The starting design is a 69-residue minibinder that lays its first helix across a DUF2750 domain-containing protein from Rickettsiella. The structures and binding outcomes described here are all computed, not measured.

The target sequence is MIVKCNKIISPVTKEDLGDKSLWLVKGNKYVILALDWSSKDGIEAYIQTEHYKEPRFISLNGFEFISQMIPSSWAIKIQELGDEKIITMLPASWSHDGFFEDVENQELKAIELFNKEVEQIYREESII

The binder starts as GMSAEQLEIFAADQINFLAYKYRRQLRRLRLRNGEDEDDDEEEEALERKFVREVREVRRVVAEEIEALQ

Backbone model:
């Protein structure tokens, strides 16, 4: 699954930042590693940006879908928080609570699962 | 060295990252504690941490821009 950055929208001010970003380049395509939707916040994607080693969840406001091919490792996680509905699509091995924190904390097994699934997704999109 | 314009862009990008991180941490905290909690000192502590981190980014960048003049 691939998106193209058409506009860079601040999540804080909601303004179009133009070309003023060091982490996103207008016109560039980005591979989606995980996809998140909530009835409150809309669509966010876990992507590896230009100069940042670790992926981050960002809003897809201002992005366009180029490829809707679903990575083969993805599972669907459905959650509710009050009236908010949350749907997350991510590698099944990433679906346990605290996985992303374990990656941030450099836990060895989490890093191995992270790298394995990132590499698999990139291979399926013919990136590597 | 970054220019003053590059430093402002860097600050905006870092604040955006902190905002996304804070929203994700807050969602996880609420999923753990349940929907009907509104008294959480944990949520207030998380918000204070976020505000402090944003303030620090702005302070450091402002000092670096001042040093260029």
């Amino acid at each position: 699954m691939i998106v193209k950055c058409n506009k860079i929208i601040s999540p804080v001010t909601k303004e179009d930042l133009g070309d003023k970003s060091l982490w996103l380049v207008k016109g560039n395509k980005y591979v989606i590693l995980a996809l998140d939707w909530s009835s409150k916040d809309g669509i966010e994607a876990y992507i590896q940006t230009e100069h940042y080693k670790e992926p981050r969840f960002i809003s897809l406001n201002g992005f366009e879908f180029i490829s809707q091919m679903i990575p083969s490792s993805w599972a669907i996680k459905i959650q509710e928080l009050g009236d908010e509905k949350i749907i997350t699509m991510l590698p099944a091995s990433w679906s346990h609570d605290g996985f992303f924190e374990d990656v941030e904390n450099q836990e060895l097994k989490a890093i191995e699962l992270f790298n394995k699934e990132v590499e698999q997704i990139y291979r399926e999109e013919s990136i590597i | 060295g970054m220019s003053a314009e590059q430093l402002e862009i860097f600050a905006a990008d870092q604040i955006n990252f902190l905002a996304y991180k804070y929203r994700r941490q807050l969602r996880r905290l609420r999923l753990r504690n349940g929907e009907d909690e509104d008294d959480d000192e944990e949520e207030e502590a998380l918000e204070r941490k976020f505000v402090r981190e944003v303030r620090e980014v702005r302070r450091v960048v402002a000092e670096e821009i001042e040093a260029l003049q």

Early in the helix, the binder's Ile9, Phe10 and Asp13 meet a target loop around Ser21, Leu22 and Trp23. In the middle, the binder's Tyr20 lies against the target's Pro11 and the strand from Phe57 to Ser59. Further along, the binder's Arg23, Arg24 and Arg27 face an acidic patch formed by the target's Asp36, Asp41 and Glu44.

In the first round, Ile15→Leu in the binder produces predicted binding equivalent to that of the start. The isoleucine only grazes the target's Val12, and the leucine makes no lasting contact, so there seems little at stake here. The starting design stays.

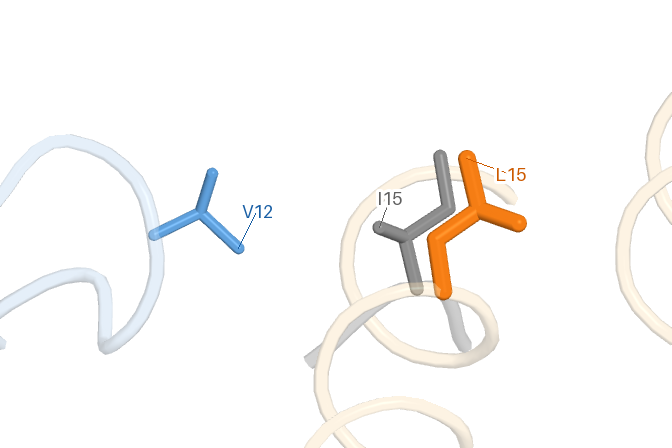
Ile15→Leu near the target's Val12, with the old side chain gray, the new one orange and target residues blue. The close-ups each come from a single predicted structure, whose polar contacts are dashed; the text counts only contacts that most of the models share.

Ile9→Tyr with Gln14→Arg yields a binder expected to grip the target less firmly. Ile9 rests against the target's Lys20, Ser21 and Leu22, whereas the tyrosine reaches to Leu17 and Lys20 and hydrogen-bonds to their backbone. Binder position 14 stays marginal, brushing the target's Tyr52 instead of Trp23, and the binder's Arg28 loses its packing against the target's Glu101. The new hydrogen bonds may not repay the lost packing, but neither change is tested alone. Both are dropped.

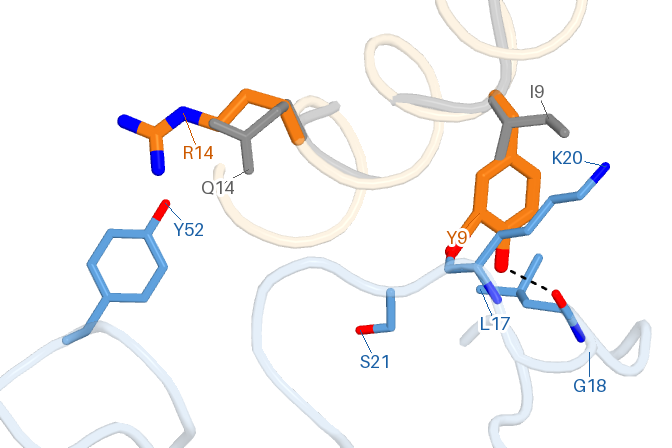
Ile9→Tyr and Gln14→Arg with the target's Leu17, Lys20, Ser21 and Tyr52, the old binder laid onto the new pose.

The computed verdict on Arg27→Tyr with Arg28→His is greatly reduced binding. Arg27 forms a salt bridge with the target's Asp36 and leans on its Ile86, while Arg28 pairs with the target's Glu101. The variant has no reliable placement, so its contacts cannot be read. Removing positive charge opposite acidic residues is a plausible cause, and the pair is discarded.

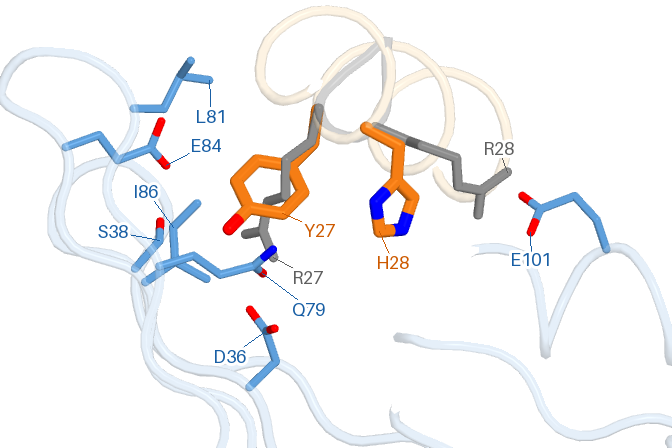
Arg27→Tyr and Arg28→His laid onto the earlier pose, near the target's Asp36, Ile86 and Glu101.

In terms of predicted binding, Arg28→Glu is neither a gain nor a loss. The link to the target's Glu101 goes, along with the binder's Asp13 packing on target Ser21 and its Glu35 hydrogen bond to target Gly82. Since even charge reversal is tolerated, this salt bridge looks dispensable, which shifts suspicion in the previous round toward Arg27. The change is not kept.

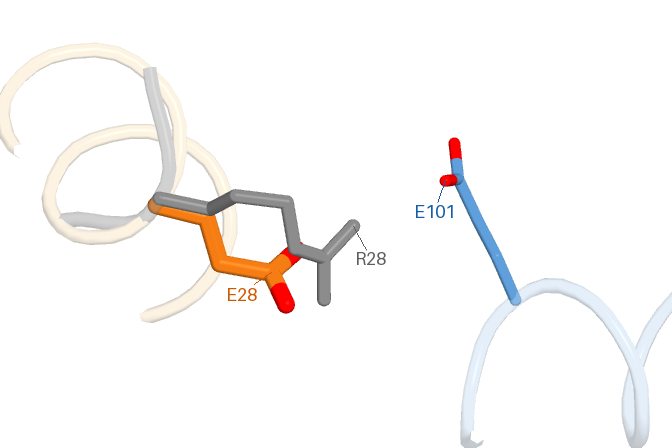
Arg28→Glu beside the target's Glu101.

Given Asp13→Asn and Arg27→Ile, modelled binding drops steeply. Asp13 hydrogen-bonds to the target's Ser21 and to the backbone of Leu22 and Trp23, a job for which a neutral amide is generally weaker than a carboxylate. Isoleucine, meanwhile, cannot replace the salt bridge to the target's Asp36. No dependable pose emerges, either loss could be responsible, and both changes are left behind.

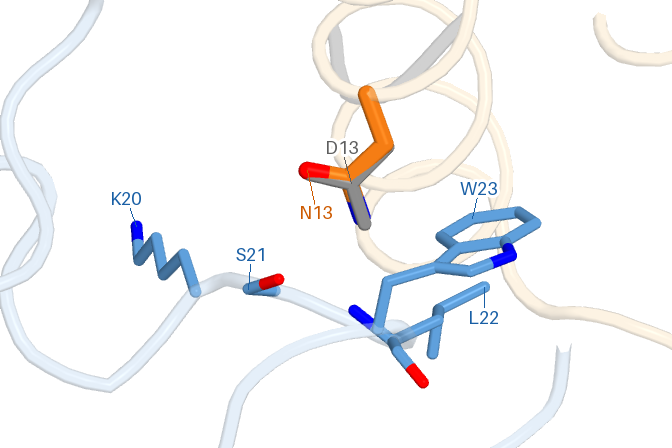
Asp13→Asn laid onto the earlier pose, beside the target's Ser21, Leu22 and Trp23.

Arg24→Thr appears, in the predictions, to impair binding. The arginine bridges the target's Asp36 and Glu44 and lies against its Phe57. Threonine is short and uncharged, and the variant's position on the target is uncertain. This lone change suggests that reach and positive charge matter here, and Arg24 stays.

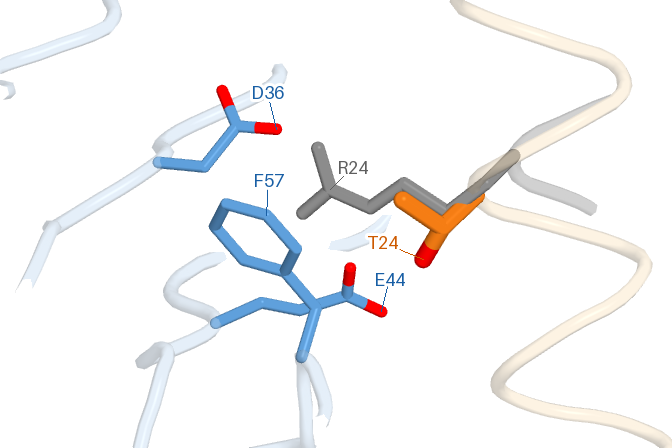
Arg24→Thr with the target's Asp36, Glu44 and Phe57.

Ala12→Ile with Asp13→Glu produces tighter predicted binding. The alanine has no steady partner, but the isoleucine settles against the target's Leu17. The glutamate also reaches Leu17 and hydrogen-bonds to the target's Ser21, Trp23 and Leu22 backbone. Elsewhere, salt bridges form from binder Glu5 to target Lys20 and from binder Arg28 to target Asp97. Adding packing while preserving the carboxylate probably helps, though the credit cannot be divided. This becomes the best design so far.

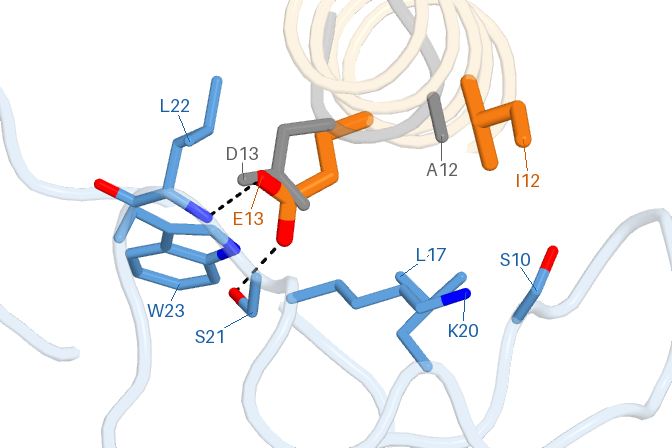
Ala12→Ile and Asp13→Glu with the target's Leu17, Ser21, Leu22 and Trp23.

Glu35→Gln yields a binder predicted to grip just as firmly as the best design so far. The glutamate, in the loop after the first helix, touches the target's Gly82, while the glutamine has no persistent contact. That touch seems to count for little, and the change is set aside.

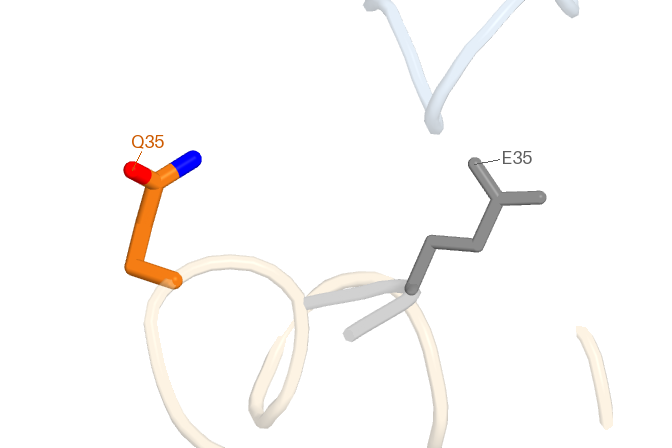
Glu35→Gln, with the old binder laid onto the new pose and no target residue close enough to draw.

The modelled verdict on Phe10→Tyr is unchanged binding. Either ring sits against the target's Leu22, and the added hydroxyl finds no hydrogen-bonding partner on the target. Phe10 is retained.

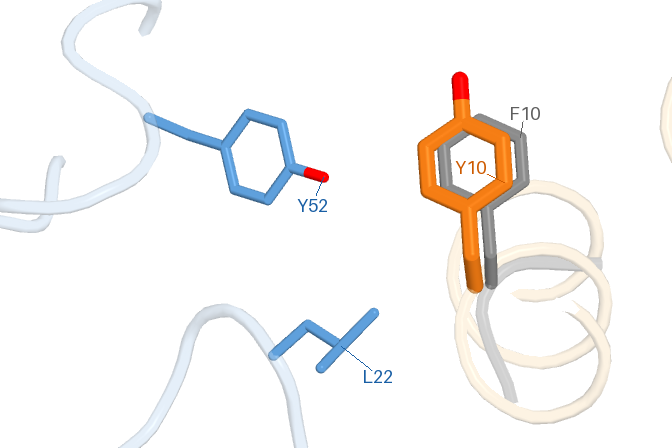
Phe10→Tyr near the target's Leu22 and Tyr52.

Arg32→Leu with Glu35→Met is, for predicted binding, neither a step forward nor a step back. Binder position 32 just skims the target's Asp97 either way. The methionine adds the target's Leu81 to the Gly82 contact, while the binder's Arg28 loses its salt bridge to target Glu101. These may offset each other or simply be peripheral, and neither change is adopted.

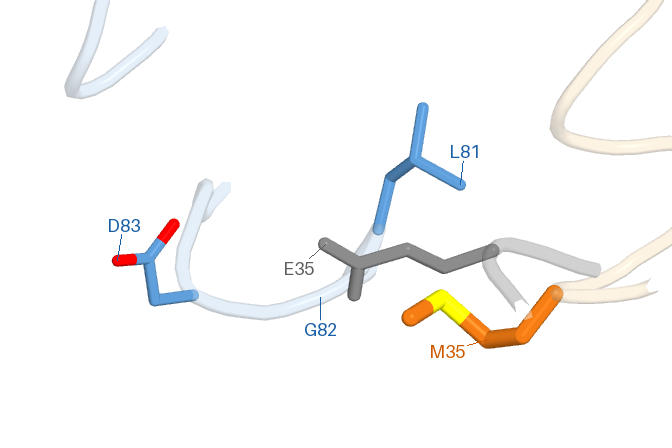
Glu35→Met beside the target's Leu81, Gly82 and Asp83.

With Glu13→Ile and Arg23→Tyr, computed binding falls. The binder takes a different pose, in which the isoleucine touches the target's Val12 instead of hydrogen-bonding to the Ser21 loop. Arg23 pairs with the target's Asp41 and Glu44, whereas the tyrosine holds on to nothing. Losing polar anchors at separate points along the helix may be what lets it shift. Both changes are dropped.

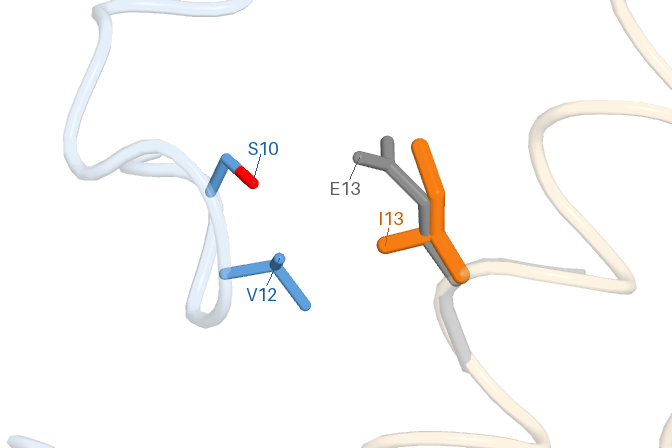
Glu13→Ile near the target's Ser10 and Val12, with the old binder laid onto the new pose.

Glu5→Ile with Arg28→Phe appears to impair modelled binding severely. The isoleucine gives up the salt bridge to the target's Lys20. The phenylalanine lies against the target's Asp97, Gly98 and Glu101 but cannot pair with the acids as arginine does. The binder's Met2 gains contact with target Leu22, and its Ile12 leaves target Leu17. Given the earlier tolerance of Arg28→Glu, the trouble may lie at the start of the helix or in pressing a ring against carboxylates. The pair is not kept.

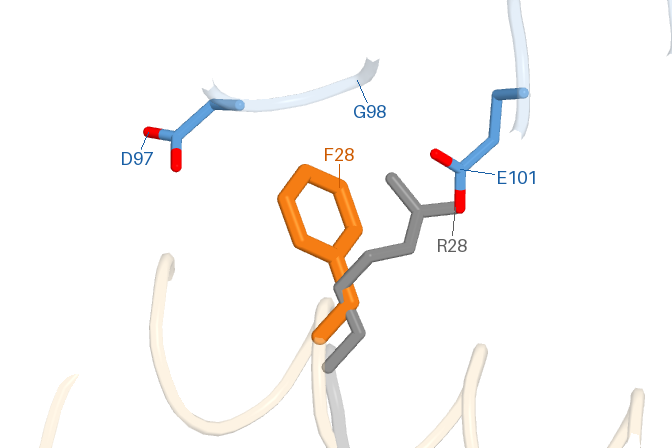
Arg28→Phe against the target's Asp97, Gly98 and Glu101.

Glu13→Leu with Glu35→Pro produces much looser predicted binding. The leucine still fits against the target's Leu17, Ser21 and Trp23, but its side chain cannot hydrogen-bond, and the proline only grazes the target's Gly82. The binder's Glu5 and Ile9 lose target Lys20, and its Ile12 loses target Leu17, although its Met2 and Gln14 pick up target Leu22 and Arg56, respectively. The missing carboxylate is the likelier cause, since position 35 accepts glutamine and methionine, but proline could also distort the loop. Both are discarded.

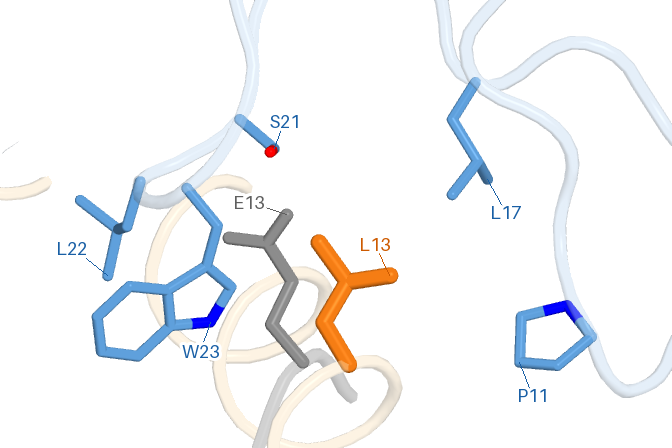
Glu13→Leu with the target's Leu17, Ser21, Leu22 and Trp23.

Glu47→Arg yields a binder expected to hold the target about as firmly as before. The position is on the binder's second helix, and neither side chain makes steady contact with the target. Glu47 stays.

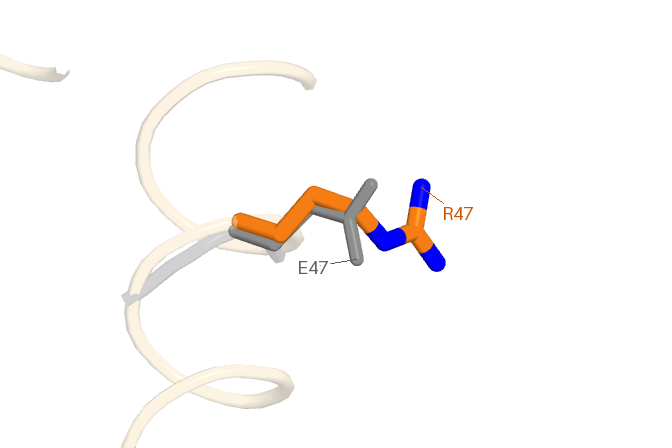
Glu47→Arg, with no target residue near enough to draw.

The computed verdict on Asn16→Asp is improved binding. Both side chains hydrogen-bond to the target's Ser10 and touch its Pro11, but the aspartate also nestles against Ser10, and the binder's Ile12 gains contact with target Thr13. With the shape nearly unchanged, a charged acceptor probably makes the stronger hydrogen bond. The change is carried forward.

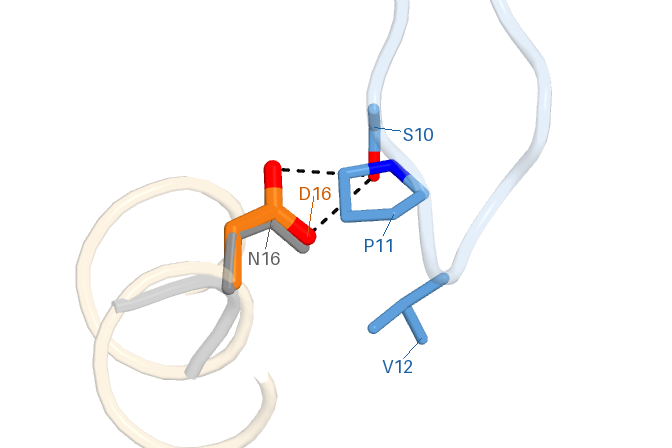
Asn16→Asp beside the target's Ser10, Pro11 and Val12.

In terms of predicted binding, Ala19→Phe with Arg23→Lys is an improvement over the best design so far. The alanine scarcely reaches the target's Val12, whereas the ring covers both Pro11 and Val12. The lysine keeps the salt bridges to the target's Asp41 and Glu44 but no longer packs against Asp41, and the binder's Ile12 loses target Thr13. The added hydrophobic contact is a likely source of the gain, though the changes are not separated. Both are kept.

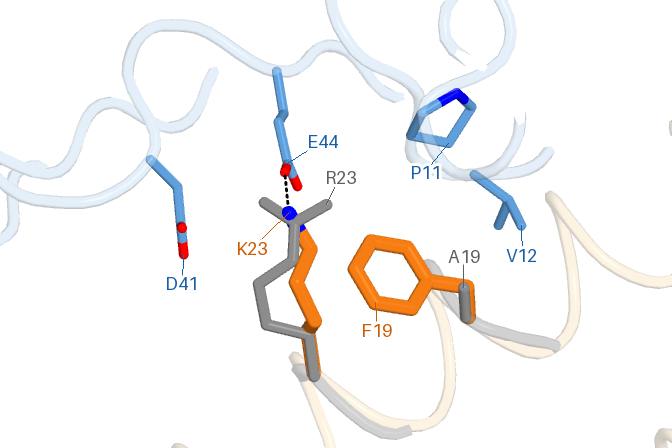
Ala19→Phe and Arg23→Lys with the target's Pro11, Val12, Asp41 and Glu44.

This is the best design of the run, carrying Ala12→Ile, Asp13→Glu, Asn16→Asp, Ala19→Phe and Arg23→Lys. It is predicted to bind far better than the start, through a confidently modelled interface.

The final sequence is GMSAEQLEIFAIEQIDFLFYKYKRQLRRLRLRNGEDEDDDEEEEALERKFVREVREVRRVVAEEIEALQ

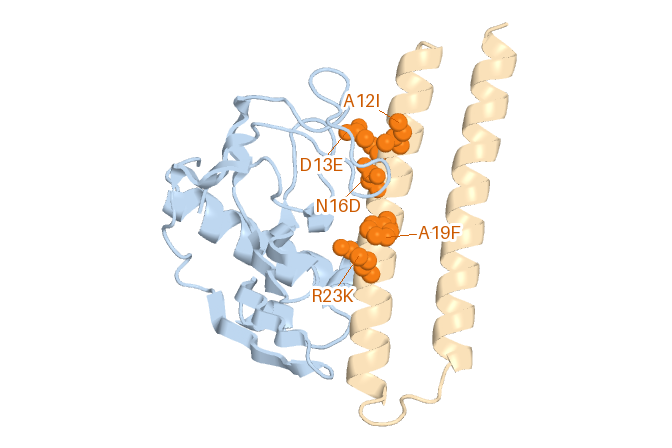
The final complex, with the target pale blue, the binder pale orange and the side chains that differ from the start as orange spheres.

For this target, the predictions favor a helix with acidic side chains toward one end and basic ones toward the other. The binder's Glu13 and Asp16 supply carboxylates to the target's Ser21 loop and Ser10, and its Glu5 pairs with target Lys20. Long, positive side chains at binder positions 23, 24 and 27 meet the target's Asp36, Asp41 and Glu44, with the most direct evidence for Arg24.

The favored design surrounds these anchors with hydrophobic packing. The binder's Ile9 and an aromatic ring at position 10 cover target Leu22, its Ile12 covers target Leu17, and its Phe19 covers target Pro11 and Val12. The binder's Phe17 and Tyr20 also sit in the interface but are never varied.

The changes tried at binder positions 15, 32 and 47 offer little, as do glutamine and methionine at 35. The main thing to avoid is removing the charge at binder positions 13, 23, 24 or 27. Every variant that does so is predicted to bind less well, although most of them carry a second change.